# Designing a minibinder against a bacterial N-acetyltransferase domain

The target was a bacterial protein containing an N-acetyltransferase domain. The binding site was a mixed surface of helices, strands and loops, and the binder was a helical protein of 64 residues. All structures and binding outcomes here came from computation, and none was measured.

Target sequence: MCLELTYAYEEPEEIRSLFQEYTELLLANEPAFRQYLDLQHYDQETAHPERKYGLPEGRLYLARWDGAAAGCGALRSLDSRRCELKRLYVRPAFRGRRIGEALLRRLLEDARAMGCRAVLLDTLPSLSSALRLYRRFGFYDIPRYNDSPLASTIYLQLDL

Starting binder: ESMMERLFKRAPDPKSLYEALEAERARREAAGGSAAAEGGEFSEEEDELIEIALEILFEYLSSQ

Predicted complex (target, then binder):
């Protein structure tokens, strides 16, 4: 059983599949949901992840477990001192193997190497497993730092 | 009519849908979740779809 973390830039279809897995599952079960998304913009973002997370100011990892794509995680620079963690995802079939922890640890190492003094993230209050992971790594609550219209969003920071 | 179809009728836009789904999730948690209501009021599949929809809408709305 072997976990590998590699840069995902040469695997655009695999990353696109991971980014879209939940959307495709939901639309198969609830087609009416489509009316709430601008799918053209959503598809553009997932087709070209290097635009947001490309080197040198970003990171995008693919996690493989015994050769199978299992998850991903991304990092982007916000400014000279701050990075933002994005797109941390582990496929349901691969949960319980500390893959999310491994991705987070690698992204924090890279954030430090990129010169970031802090890593920020925003997340849902209902993602209990992710929140426990972030808290265990020392992330603490901060005020909102983006223009999200969602009042219940949790904003976290880790000082590096 | 599915739970999601009922929520869609009450929610004219993505933000309103997100808030309706949050309220529904909170209601189900207060009632003990699908495990406590096994074979009863709430299905495990509906709970999963609620969580998936929340994650999609969160990402969509946060990126606007």

The target's helices offered aromatic and aliphatic side chains, including Tyr22, Leu26, Phe33 and Tyr36. Its strands and loops added Asp122, Thr123, Leu124, Leu150 and Thr153. Each step below altered the best design so far and was compared with it.

## 1. Phe8Met

Phe8Met, in the binder's first helix, was predicted to boost binding and was kept. Methionine gave up phenylalanine's contact with target Glu30 but still lay against Ala32, Phe33 and Tyr36, preserving the backbone hydrogen bond to Tyr36. Binder Ser2 gained a hydrogen bond to target Glu30. A flexible hydrophobic chain may have fitted this patch more easily than a rigid ring.

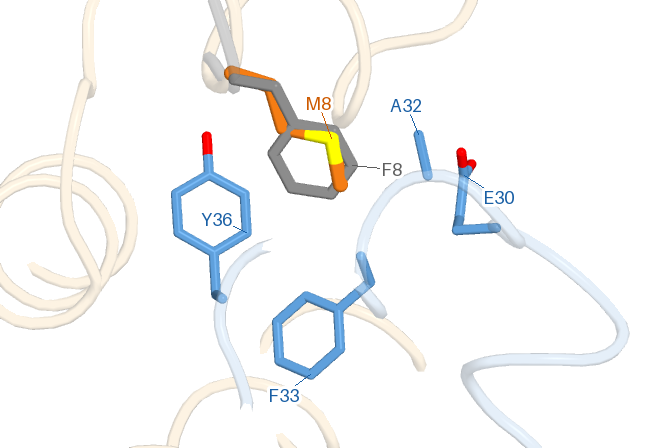
Phe8Met beside target Glu30, Ala32, Phe33 and Tyr36, with the old side chain gray, the new one orange and target residues blue. In every panel, a dashed line is a polar contact in that particular model; the text counts only contacts that most of the models share.

## 2. Leu17Met/Glu55Tyr/Phe58His

A further boost in binding was predicted for Leu17Met/Glu55Tyr/Phe58His, and all three were carried forward. In the binder's second helix, Met17 retained contact with target Phe33 and Tyr36. In the third, Tyr55 replaced a charged side chain among target Tyr22, Leu124 and Leu127, plausibly a better match for these largely nonpolar neighbours. His58 kept phenylalanine's contacts with target Asp122, Thr123, Leu124, Leu150 and Thr153, and added a hydrogen bond to Thr153. Their separate contributions remained unknown.

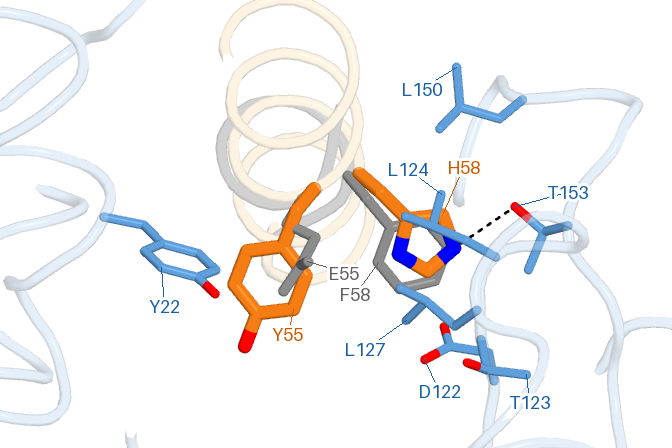
Phe58His and Glu55Tyr among target Tyr22, Asp122, Thr123, Leu124, Leu127, Leu150 and Thr153.

## 3. Met8Gln/Tyr60Phe/Ser62Arg

Met8Gln/Tyr60Phe/Ser62Arg was predicted to diminish binding sharply, and the binder could not be placed reliably. Binder Tyr60 had rested on target Leu37, Asp38 and Tyr42, hydrogen bonding to the Asp38 backbone. Losing its hydroxyl, making position 8 polar, or putting bulky arginine at the lightly engaged position 62 could each have mattered.

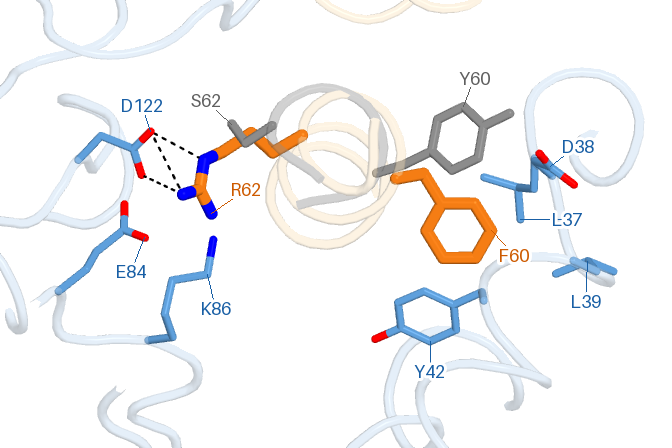
Tyr60Phe and Ser62Arg near target Leu37, Asp38, Tyr42, Lys86 and Asp122.

## 4. Met8Ala/Glu22Gln

With Met8Ala/Glu22Gln, predicted binding was greatly diminished. Binder Ala8 reached only target Tyr36, and binder Met4 and Met17 lost target Phe33, suggesting that the hydrophobic cluster had loosened. In the binder's second helix, Gln22 merely grazed target Ser152, where glutamate had made a hydrogen bond.

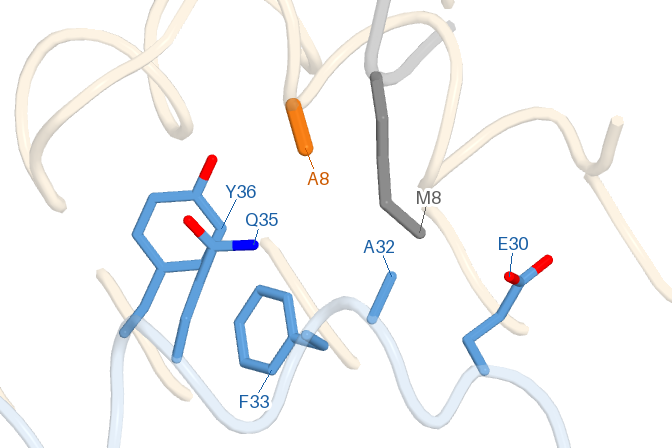
Met8Ala facing target Glu30, Ala32, Phe33, Gln35 and Tyr36.

## 5. Ala11Leu/Met17Leu

Ala11Leu/Met17Leu was predicted to diminish binding. Binder loop residue 11 kept its backbone hydrogen bond to target Tyr36, and Leu17 still met target Phe33 and Tyr36. Farther away, contacts with target Leu37 were rearranged, and binder His58 lost target Asp122 and Thr123. The branched side chains may have nudged the helices, although the local contacts offered no explanation.

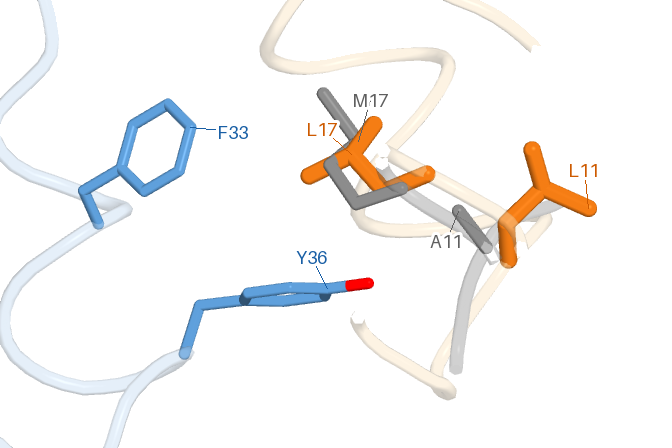
Met17Leu and Ala11Leu next to target Phe33 and Tyr36.

## 6. Glu22Leu/Tyr55Asp/His58Ser

Glu22Leu/Tyr55Asp/His58Ser was predicted to diminish binding severely, leaving no dependable model of the complex. Binder Leu22 lacked a side chain able to hydrogen bond to target Ser152, while Asp55 and Ser58 removed the rings that had covered target Leu124. Short polar side chains probably served that nonpolar surface poorly.

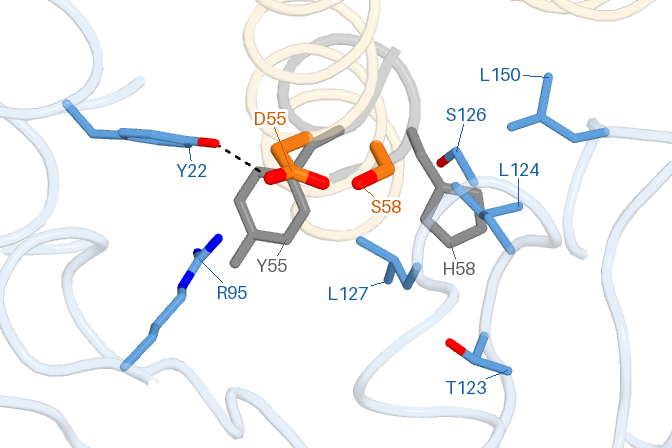
His58Ser and Tyr55Asp near target Tyr22, Thr123, Leu124, Leu127 and Leu150.

## 7. Met17Glu

On its own, Met17Glu was predicted to diminish binding greatly. The binder adopted a different pose, in which Glu17 hydrogen bonded to target Tyr36 instead of nestling against Phe33 and Tyr36. Burying a carboxylate strips away its water, a cost that likely made the original arrangement unfavorable.

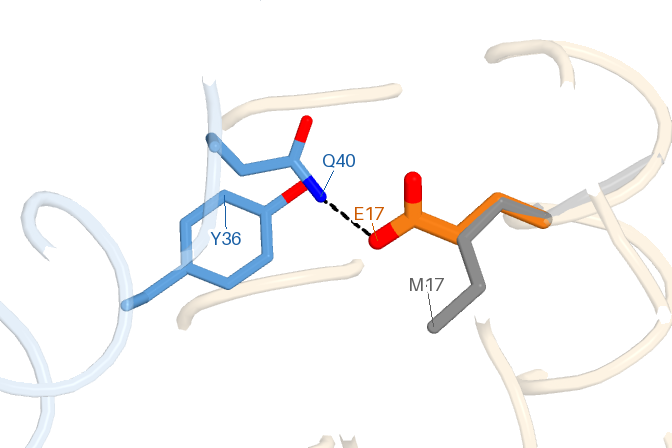
Met17Glu with target Tyr36 and Gln40, the old binder superimposed on the new pose.

## 8. Pro14Phe/Lys15Trp/Leu49Asn

Predicted binding was much diminished by Pro14Phe/Lys15Trp/Leu49Asn, and the pose shifted. In the binder's second helix, Phe14 reached beyond target Tyr36 to Leu37, Gln40 and Tyr42, but Trp15 found no stable partner, whereas lysine had touched target Pro149. In the third helix, Asn49 traded contact with target Asn29 for a hydrogen bond to Glu30. Binder Ile52 and Ala53 lost target Leu25 and Leu26, respectively. The new contacts apparently did not offset the disturbance.

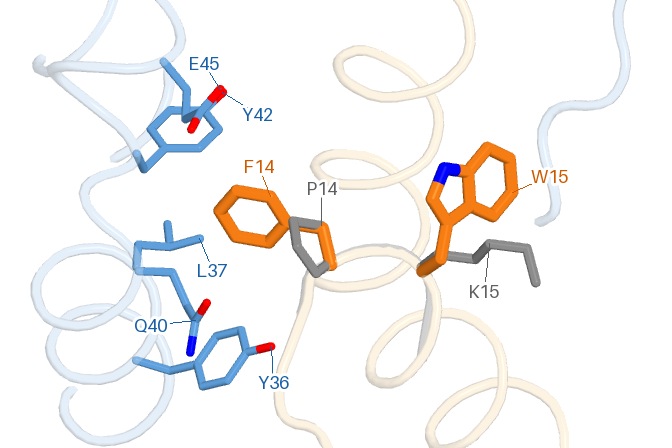
Pro14Phe and Lys15Trp near target Tyr36, Leu37, Gln40 and Tyr42, the old binder superimposed on the new pose.

## 9. Ile52His/Tyr60Asn

Ile52His/Tyr60Asn was predicted to diminish binding steeply, and its placement was uncertain. Binder Ile52 had sat against target Tyr22 and Leu25, where a polar ring may have fitted badly. Binder Asn60 may also have been too short to reach the target Asp38 backbone as tyrosine had.

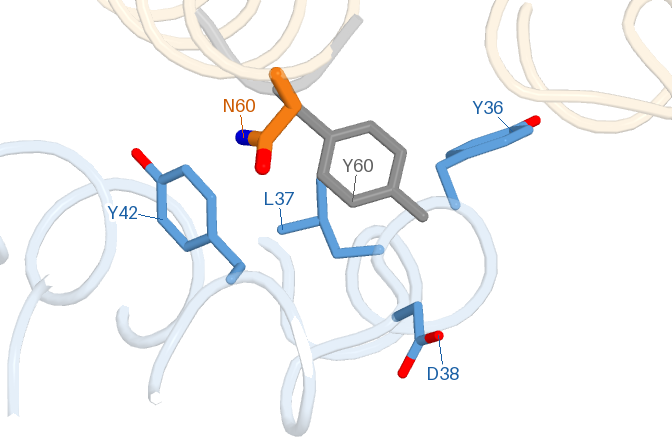
Tyr60Asn near target Tyr36, Leu37, Asp38 and Tyr42, the variant overlaid on the earlier design's pose.

## 10. Leu21Phe

The single replacement Leu21Phe was predicted to diminish binding drastically, and no trustworthy pose emerged. Leucine, in the binder's second helix, had only brushed target Phe33. Such light contact did not guarantee spare room: the larger ring may have crowded the interface or the binder's own core.

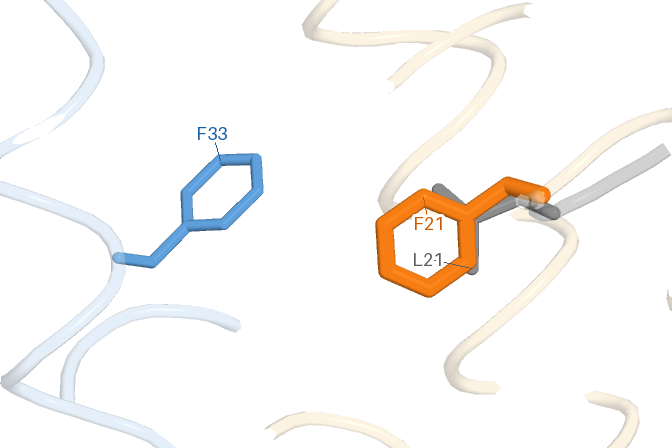
Leu21Phe beside target Phe33.

## 11. Tyr18His/Leu57Met

For Tyr18His/Leu57Met, the prediction was strongly diminished binding. Binder His18 still touched target Leu124 and Leu150, and binder Met57 still touched target Phe33. However, binder Tyr55 lost target Leu124, and binder His58 switched its hydrogen bond from target Thr153 to Asp122. Packing around Leu124 may have suffered, even though binder Glu59 gained a salt bridge to target Arg87.

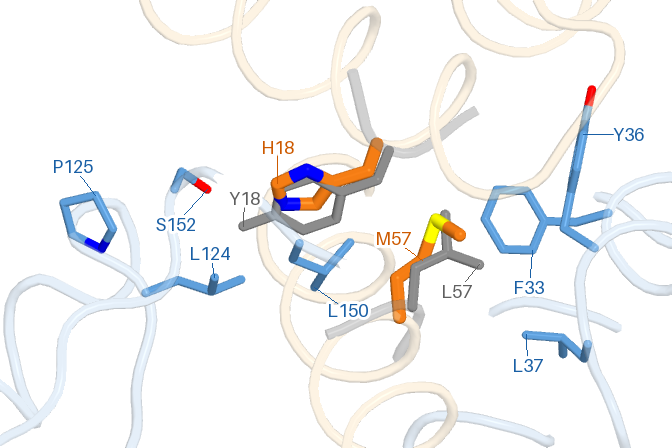
Tyr18His and Leu57Met with target Phe33, Tyr36, Leu37, Leu124 and Leu150.

## 12. Arg25Met

Arg25Met was predicted to leave binding essentially unchanged and was not adopted. Arginine, in the binder's second helix, had hydrogen bonded to target Ser126, which methionine scarcely reached. Binder Glu51 also lost its bond to that serine, and binder Tyr55 lost target Leu124 and Leu127. These contacts therefore seemed dispensable here, a caution against blaming them alone in other steps.

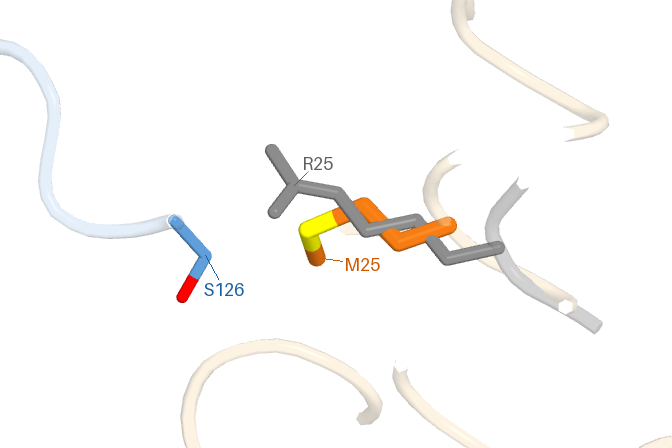
Arg25Met beside target Ser126.

## 13. His58Thr/Ser63Arg

His58Thr/Ser63Arg was predicted to diminish binding substantially. Of histidine's partners, binder Thr58 retained only target Leu124, and the hydrogen bond to Thr153 disappeared. Arg63, in the binder's tail, formed a salt bridge with target Glu45 but came close to the positively charged target Arg87. An underfilled pocket and charge repulsion were both plausible causes.

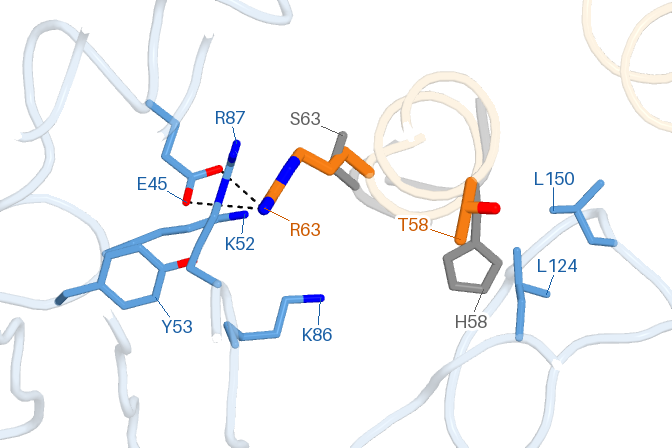
His58Thr and Ser63Arg near target Glu45, Lys52, Arg87, Leu124 and Leu150.

## 14. Met8Ile/Lys15Arg/Tyr55Glu

Greatly diminished binding was predicted for Met8Ile/Lys15Arg/Tyr55Glu, with no reliable pose to inspect. Branched isoleucine at binder position 8 may have fitted less well against target Phe33 and Tyr36, and Glu55 returned a charge to the position facing target Tyr22 and Leu124. Binder Arg15 conserved lysine's charge. No single cause could be assigned.

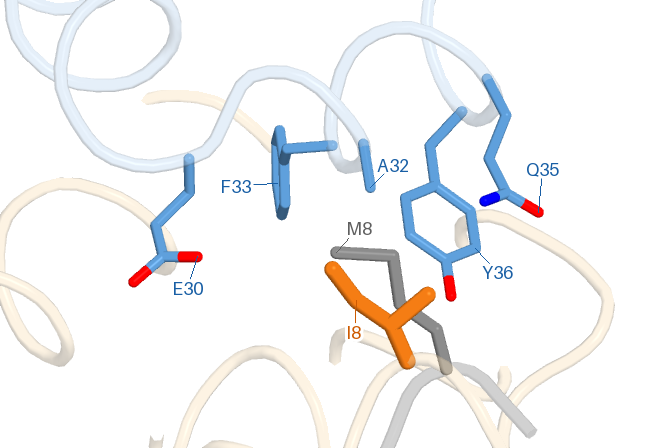
Met8Ile facing target Glu30, Ala32, Phe33, Gln35 and Tyr36.

## 15. Met4Ile/Tyr18Val

Met4Ile/Tyr18Val was predicted to diminish binding by a wide margin. In the binder's first helix, Ile4 kept target Glu30 but lost Phe33. Binder Val18 kept target Leu150 but lost Leu124. Both side chains remained hydrophobic, so reach and shape probably mattered, as might their lower preference for helices.

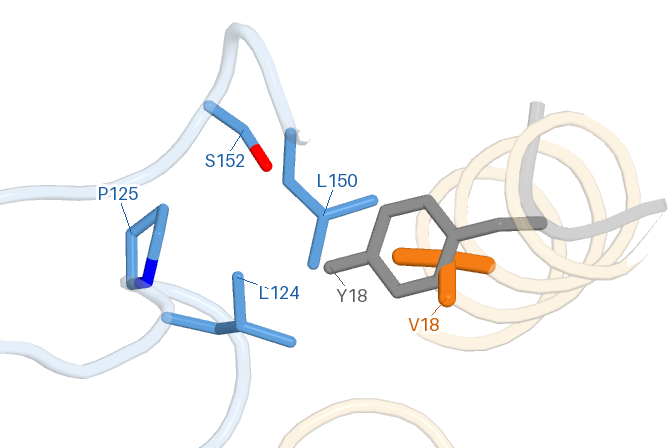
Tyr18Val near target Leu124, Pro125, Leu150 and Ser152.

## 16. Ile56Val/Tyr60Gln

Ile56Val/Tyr60Gln, in the binder's third helix, was predicted to boost binding, and both replacements were kept. Val56 released target Leu37 but stayed against Tyr22, Thr23 and Leu26. Binder Gln60 lost target Tyr42, still touched Leu37 and Asp38, and hydrogen bonded to the backbone of Tyr36 as well as Asp38. Binder Leu21 also settled against target Phe33. Glutamine's amide, on a longer arm than asparagine's, may have suited this exposed backbone, though valine's share was not isolated.

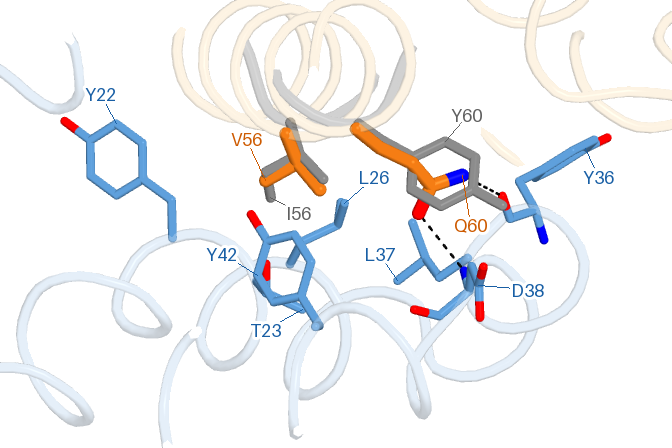
Ile56Val and Tyr60Gln among target Tyr22, Thr23, Leu26, Tyr36, Leu37, Asp38 and Tyr42.

## 17. Leu49Asp/Ser62Ala

Leu49Asp/Ser62Ala was predicted to diminish binding heavily, and no convincing complex was obtained. Binder Leu49 had leaned on target Leu26 and Asn29, whereas binder Ser62 had made only glancing contacts. Placing a charge beside Leu26 seemed the likelier problem, but the pair was not separated.

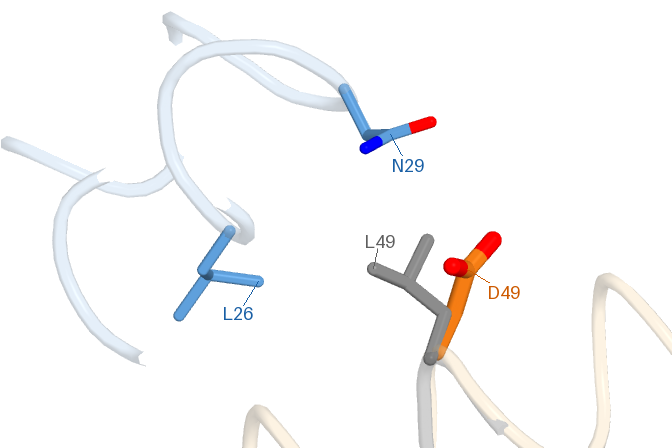
Leu49Asp near target Leu26 and Asn29, the variant overlaid on the earlier design's pose.

## The final design and what the target wanted

The best design overall came from step 16 and carried Phe8Met/Leu17Met/Glu55Tyr/Ile56Val/Phe58His/Tyr60Gln. It was predicted to bind far better than the start, with a confidently modelled interface.

Final binder: ESMMERLMKRAPDPKSMYEALEAERARREAAGGSAAAEGGEFSEEEDELIEIALYVLHEQLSSQ

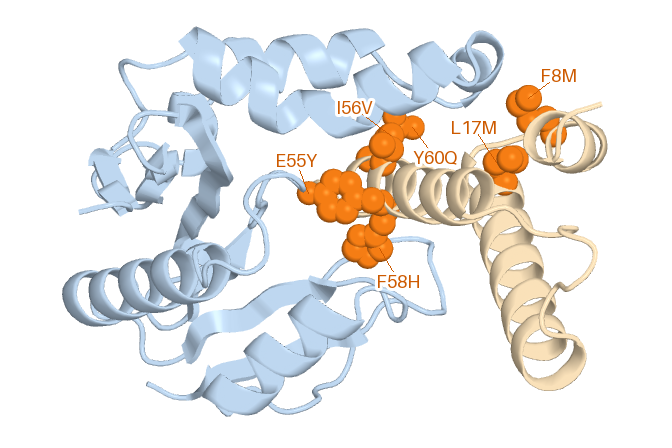
The final complex, with the target pale blue, the binder pale orange and side chains that differ from the start as orange spheres.

The predictions favored flexible hydrophobic side chains around target Phe33 and Tyr36: methionine at binder positions 4, 8 and 17, supported by leucine at 21 and 57. Along target Tyr22, Leu25 and Leu26, they favored aliphatic residues at binder positions 49, 52 and 56. Around target Leu124 and Leu150, they favored rings: tyrosine at binder positions 18 and 55, and histidine at 58, which also hydrogen bonded to target Thr153. At binder position 60, the preferred design used glutamine to reach the target backbone. Many of these preferences rested on combined replacements and remained tentative.

The clearest things to avoid were a negative charge at binder position 17 and a bulky ring at 21. The predictions also argued, less directly, against markedly shorter side chains at binder positions 8, 18 and 58, polar or charged ones at 49 and 52, and acidic ones at 55.